The target is rhamnose mutarotase from Dikarya.

Target sequence: MTDHQKNTSTPSREAKRVCQVITIKAKYLDEYKQIHANAWPGVLDGLRRSHIIDFSIHFMPSPPYPATPQSTKHAGGGERDADPIAGLLITTFEYLGDDLEGDMARLAEDEETRRWWKLTDGMQKSLIEGATGSQDGPWWYECEEVFRME

Starting minibinder sequence: MSNEGKTKAQQRLEEYMRKVGKAIRDYRDFASIAKGTFTDRAKSLLQNANEYSEEEVERRFEEYFESYVERMAEIEEDFREELEEAYEEYLAS

Predicted structure:
Amino acid sequence: MTDHQKNTSTPSREAKRVCQVITIKAKYLDEYKQIHANAWPGVLDGLRRSHIIDFSIHFMPSPPYPATPQSTKHAGGGERDADPIAGLLITTFEYLGDDLEGDMARLAEDEETRRWWKLTDGMQKSLIEGATGSQDGPWWYECEEVFRME
Amino acid sequence: MSNEGKTKAQQRLEEYMRKVGKAIRDYRDFASIAKGTFTDRAKSLLQNANEYSEEEVERRFEEYFESYVERMAEIEEDFREELEEAYEEYLAS
């Protein structure tokens, strides 16, 4: 297993690439697209202050595969229909700072960012077991980088 | 900024009012977004109405309206919960 595709030293401080994925609920896909077409200036400023550049979100529709069986325990029988998933959101960005944990901690205290996450967290369903939201721990699943060409 | 030695009671009330103001702002903004999403979907449906039967147009419009109603109910519930939480925190402070 290659932990690093290149044997050469890559300057991690200068450019750290992040790729994260989460699912999007079908009933919120149109709203999600609309709010990102008109993203709040304060949210964008927060990302810039965190030394984040080249930020993009892509949508991949789910293929028509059989769903993972839902628990339908007869004893608990009050579960409602699950919110259907439209597919994956894929976020990529480059980080140019030198203290990612510090920048993320400061970003999480920004009022406008917290208002934005309150809006978007409800549209998404995390792939991380036990996740509850952006402010309470990991929310987006971080993908392993398997190849990069300069 | 507390330049005049605000009392504990004043600080508690100011914090409560700030949380209520934030909840009101969130409600306004989120409701505006929900309305915009519905109107955009309805507008797109009208622009493409010739691609569907009248029955399909009506079905899609009803679906969009029901989604809007559900979204507003969620926003209103969140708003009520935030107001209740702010008050409970005030009483506990």
């Amino acid at each position: 297993m290659t932990d690093h595709q290149k044997n050469t030293s890559t300057p991690s401080r200068e450019a750290k690439r992040v790729c994260q994925v989460i699912t999007i609920k079908a009933k919120y896909l149109d709203e999600y697209k609309q709010i990102h077409a008109n993203a709040w200036p304060g949210v964008l400023d927060g990302l810039r202050r965190s030394h984040i550049i080249d930020f993009s979100i892509h949508f991949m529709p789910s293929p028509p595969y059989p769903a993972t069986p839902q628990s339908t325990k007869h004893a608990g029988g009050g579960e409602r229909d699950a919110d259907p998933i439209a597919g994956l959101l894929i976020t990529t960005f480059e980080y140019l700072g030198d203290d990612l944990e510090g920048d993320m901690a400061r970003l999480a205290e920004d009022e406008e960012t917290r208002r934005w996450w309150k809006l978007t967290d409800g549209m998404q369903k995390s792939l991380i077991e036990g996740a509850t939201g952006s402010q309470d721990g990991p929310w987006w699943y971080e993908c392993e980088e398997v190849f990069r060409m300069e | 900024m507390s330049n005049e030695g605000k009392t504990k009671a004043q600080q508690r009330l100011e914090e409560y009012m700030r949380k209520v103001g934030k909840a009101i702002r969130d409600y306004r903004d989120f409701a505006s977004i929900a309305k915009g999403t519905f109107t955009d979907r309805a507008k797109s449906l009208l622009q493409n109405a010739n691609e569907y039967s009248e029955e399909e147009v009506e079905r899609r419009f009803e679906e969009y309206f029901e989604s809007y109603v559900e979204r507003m109910a969620e926003i209103e519930e969140d708003f009520r919960e935030e107001l209740e939480e702010a008050y409970e925190e005030y009483l506990a402070s």

All structures here are computed, so every effect on binding is a prediction rather than a measurement.

## Trial 1: R41K

Predicted binding to the target drops with R41K. In the starting design, R41 on binder helix 1 lies against target D30 and forms a salt bridge with it, whereas the variant cannot be placed reliably on the target. Lysine keeps the positive charge, so charge alone does not explain the drop. The starting design remains the current lead.

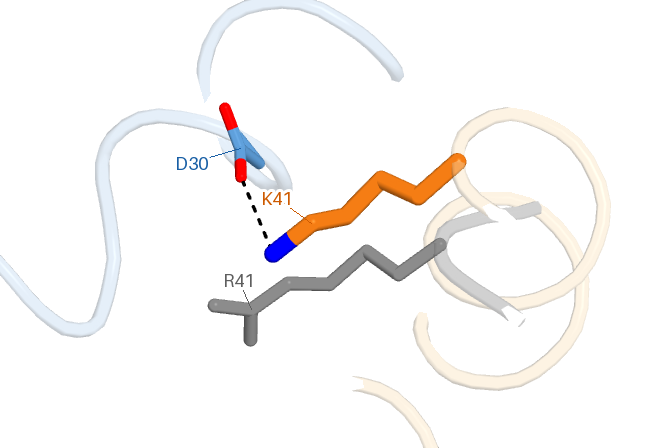
R41K is shown beside target D30, with the old side chain in gray, the new one in orange and the target in blue. The close-ups each come from a single predicted structure, whose polar contacts are dashed; a bond that most other predictions lack is treated as absent in the text.

## Trial 2: R71Y

The models point to R71Y as a loss for binding. R71, on binder helix 2, rests against target Y28 and pairs with target E31. The variant has no dependable binding mode, plausibly because a neutral ring cannot replace that salt bridge.

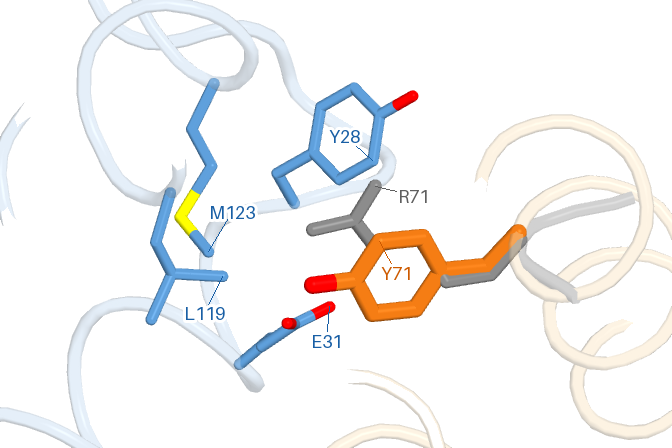
R71Y is overlaid on the earlier design's pose, with target Y28, E31, L119 and M123.

## Trial 3: E74M

With E74M, the binder's predicted hold on the target loosens. E74 on binder helix 2 forms a salt bridge with target K27 and a hydrogen bond with target Y28. Methionine lacks the carboxylate that serves these partners, which may be why the variant's placement is uncertain.

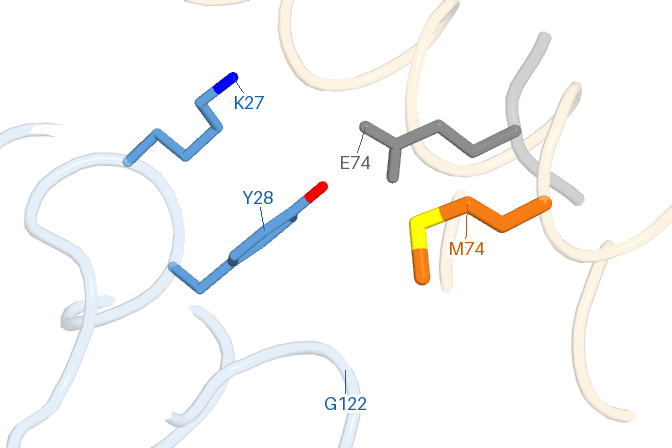
E74M is shown with target K27, Y28 and G122.

## Trial 4: D26Y

Computed binding by the D26Y variant trails that of the current lead. D26 on binder helix 1 makes salt bridges to target R115 and K118, and no well-defined complex emerges with tyrosine. This basic patch appears to suit a small acid better than a bulky, uncharged ring.

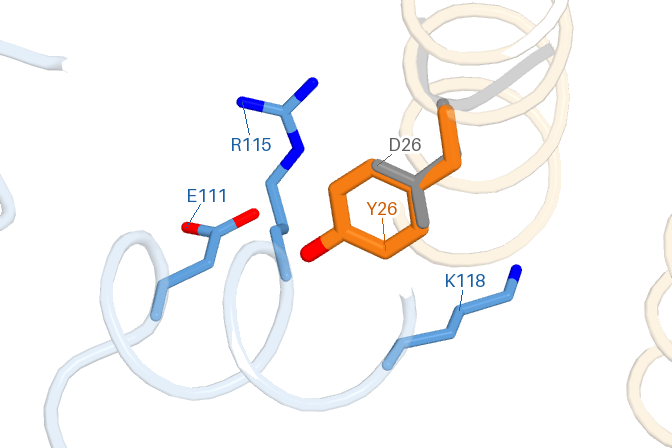
D26Y is overlaid on the earlier design's pose, with target E111, R115 and K118.

## Trial 5: F30A

Modelled binding falls with F30A. The ring of F30, on binder helix 1, sits against target K118 and L119, whose side chains offer nonpolar surface. Alanine is probably too small to cover that surface, and the variant finds no clear position on the target.

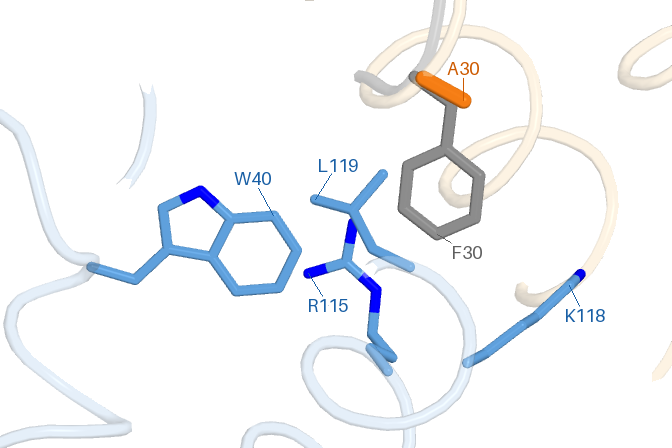
F30A is overlaid on the earlier design's pose, with target W40, R115, K118 and L119.

## Trial 6: R71K

R71K amounts to a predicted loss for binding. Binder R71 contacts target Y28 and E31, but the lysine variant cannot be docked with confidence. Since tyrosine also fares worse, the position may need arginine's combination of charge, reach and a flat guanidinium group. The starting design is still the current lead.

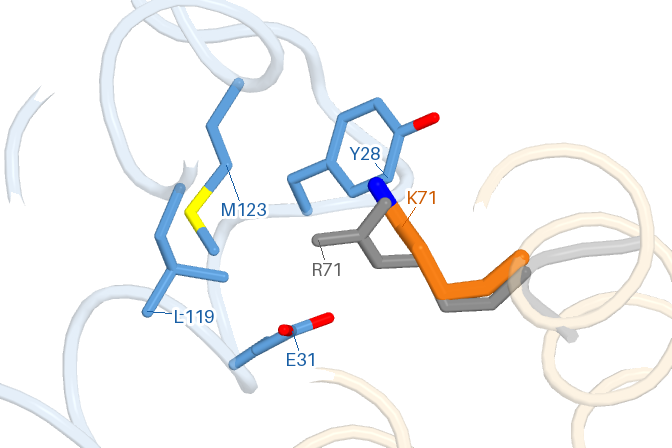
R71K is overlaid on the earlier design's pose, with target Y28, E31, L119 and M123.

## Trial 7: D40Q

With D40Q, the binder's predicted hold tightens greatly. Position 40 on binder helix 1 only grazes target Q34, both before and after, so the contacts do not explain the gain. One possibility is that removing a negative charge eases repulsion from the target helix bearing D30 and E31. The D40Q variant becomes the current lead.

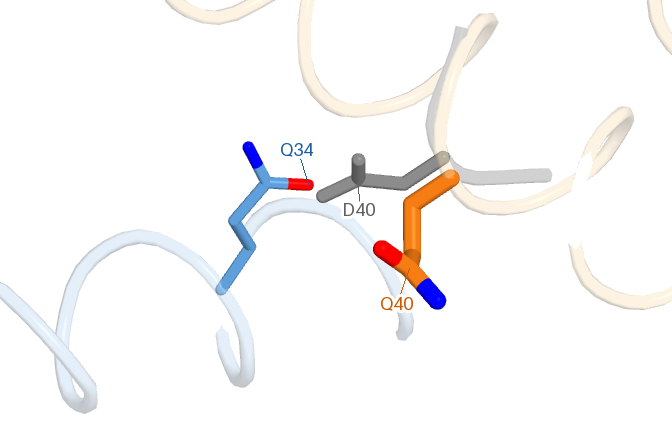
D40Q is shown with target Q34.

## Trial 8: D78M

Predicted binding by the D78M variant surpasses that of the current lead. D78 on binder helix 2 has no persistent contact with the target, whereas methionine settles against target K118. A flexible, nonpolar side chain plausibly suits the hydrocarbon stem of that lysine.

Elsewhere, binder E82 gains packing against K118, binder D26 loses its salt bridge to K118, and binder R18 gains one to target E111. The benefit may therefore come partly from this wider rearrangement. D78M is carried forward with D40Q.

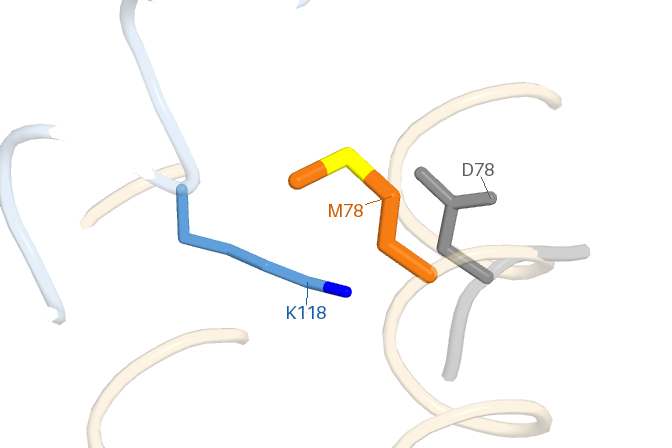
D78M is shown with target K118.

## Trial 9: F30A

Expected binding drops sharply when F30A is made in the current lead. Binder F30 now touches target W40 as well as K118 and L119, and the alanine variant again yields no reliable complex. A loss in both backgrounds supports the inference that the ring is a hydrophobic anchor, and F30 is retained.

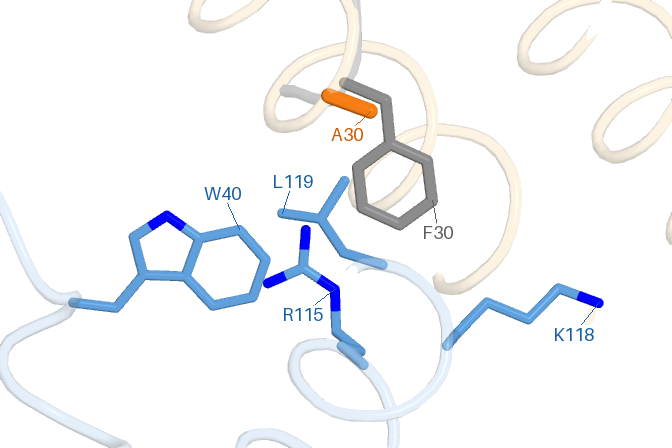
F30A is superimposed on the earlier design's pose, beside target W40, R115, K118 and L119.

## Trial 10: R41K

In this background, R41K reads as roughly neutral for predicted binding. Lysine reproduces both the packing and the salt bridge that binder R41 makes with target D30. The contrast with trial 1 suggests that an interface improved elsewhere can absorb this conservative mutation. The current lead keeps R41.

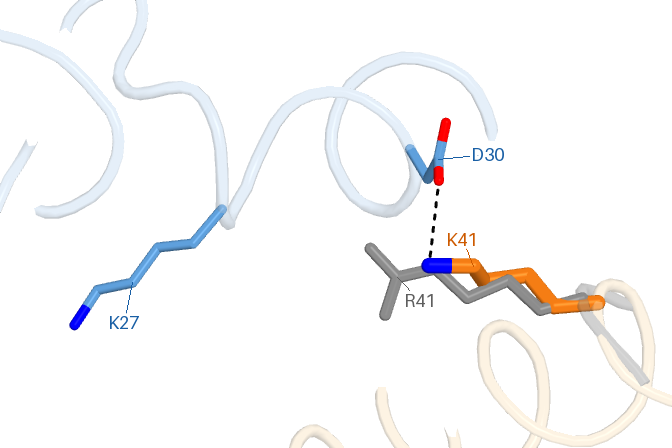
R41K is shown with target K27 and D30.

## Trial 11: I33K

With I33K, the modelled hold on the target loosens markedly. I33 on binder helix 1 nestles against target E31 and I35, while the lysine variant has no settled placement. Although lysine could in principle pair with E31, the likelier effect is to put a charge where branched, nonpolar packing is favored. I33 stays.

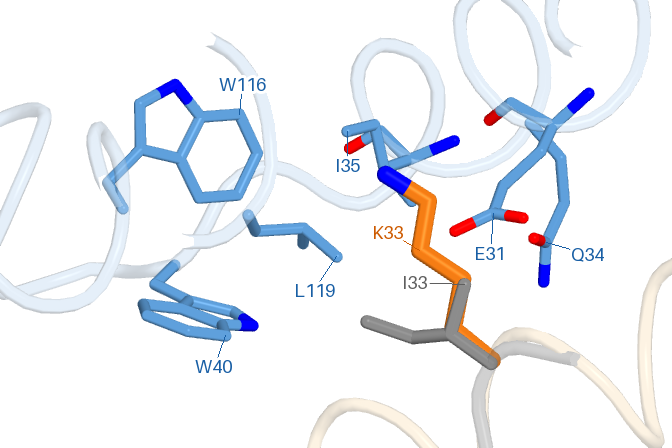
I33K is overlaid on the earlier design's pose, with target E31, Q34, I35, W40, W116 and L119.

## Trial 12: E82Q

Computed binding by the E82Q variant falls far behind that of the current lead. Both glutamate and glutamine at this site on binder helix 2 lie against target K118, so the contacts alone do not account for the loss. The side chains are similar in size but differ in charge, and E82 forms a salt bridge with K118 in the starting design. Lost electrostatic attraction is therefore a reasonable inference. E82 is kept.

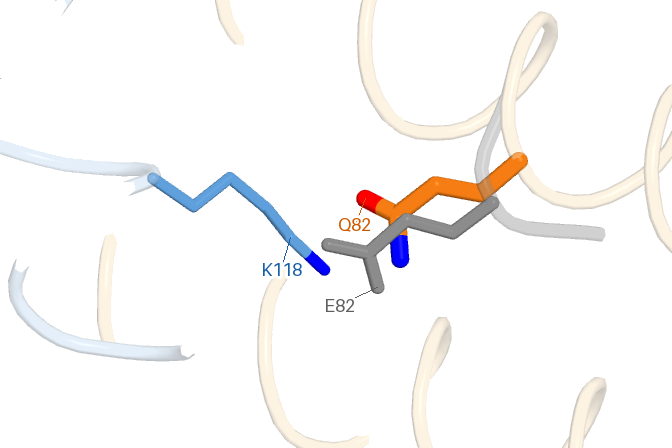
E82Q is shown with target K118.

## Trial 13: K22M

Predicted binding rises with K22M. K22 on binder helix 1 leans on target E111 without forming a salt bridge. Methionine preserves that contact and also reaches target R115, while binder D26 regains its salt bridge to target K118. The mutation probably removes an unfavorable positive charge near R115 while keeping a long side chain for packing. K22M joins D40Q and D78M in the current lead.

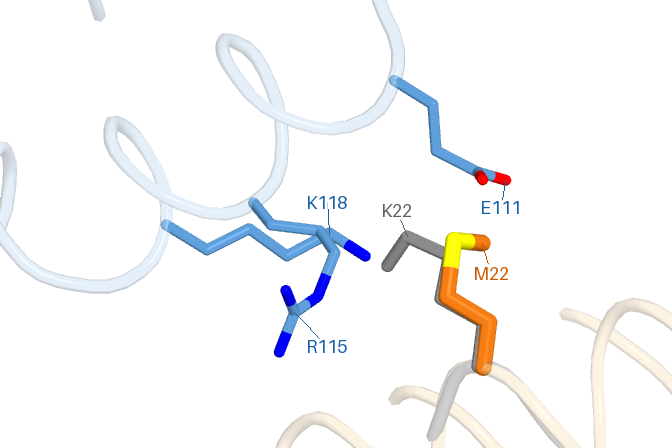
K22M is shown with target E111, R115 and K118.

## Trial 14: R41K

By the models' account, R41K again makes little difference to binding. Like arginine, lysine at binder position 41 rests on target D30 and pairs with its carboxylate. Either basic residue seems adequate in this background, and the current lead is unchanged.

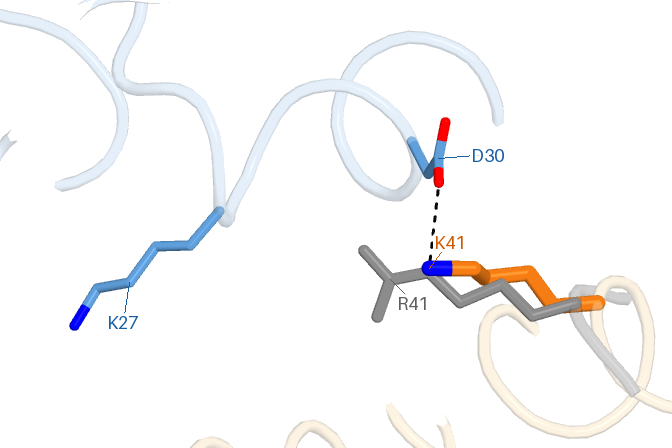
R41K is drawn beside target K27 and D30.

## Trial 15: R25Y

With R25Y, the binder's expected hold weakens greatly. R25 on binder helix 1 forms a salt bridge with target E112 and lies against target R115 despite their like charges. Tyrosine would remove that repulsion, yet the variant's binding mode is unresolved. The salt bridge and arginine's fit apparently outweigh the cost of the neighboring charge, and R25 is retained.

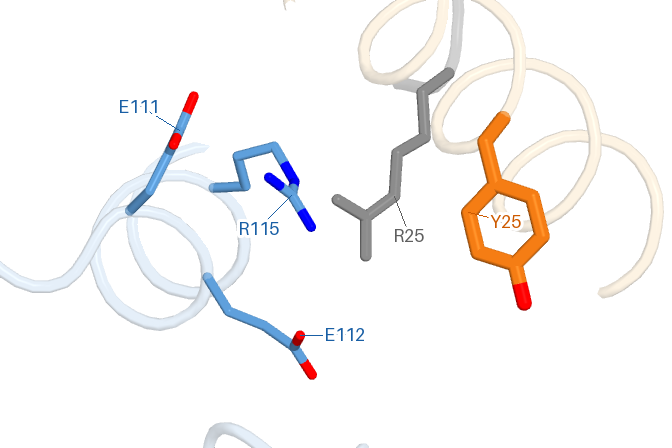
R25Y is shown with target E111, E112 and R115.

## Final design

The best design overall carries K22M, D40Q and D78M. Its predicted binding is far better than that of the starting design, and its interface is modelled with confidence.

Final sequence: MSNEGKTKAQQRLEEYMRKVGMAIRDYRDFASIAKGTFTQRAKSLLQNANEYSEEEVERRFEEYFESYVERMAEIEEMFREELEEAYEEYLAS

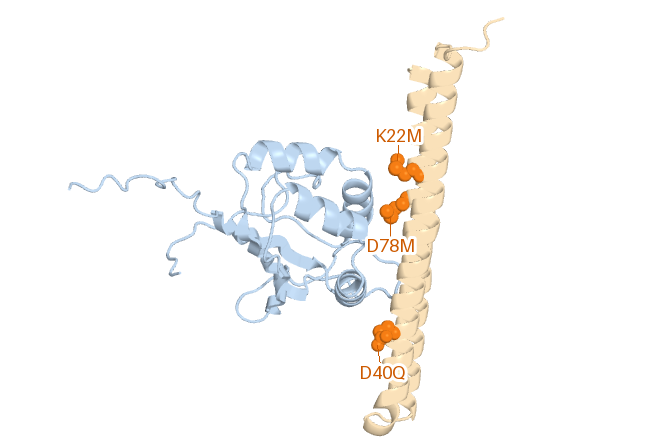
The final complex is shown with the target in pale blue, the binder in pale orange and the side chains that differ from the start as orange spheres.

## What the target favors

The predictions favor a nonpolar center surrounded by matched charges. At the center, binder F30 supplies a large ring for target W40, K118 and L119, and binder I33 supplies a branched hydrophobe for target E31 and I35. Around them, the favored binder acids are D26 facing target R115 and K118, E74 facing K27 and Y28, and E82 facing K118. Arginine is preferred at binder position 25, beside target E112, and at position 71, beside target Y28 and E31. Position 41, opposite target D30, tolerates lysine only in the improved designs.

Uncharged side chains are favored at the mutated binder sites: methionine at 22 and 78, and glutamine at 40. Of these, only M22 makes steady target contacts in the final model, so the roles of the others are less certain. The predictions argue against shrinking F30, putting lysine at 33 or replacing the paired charges with neutral residues, and even mutations as conservative as R71K and E82Q carry a predicted cost.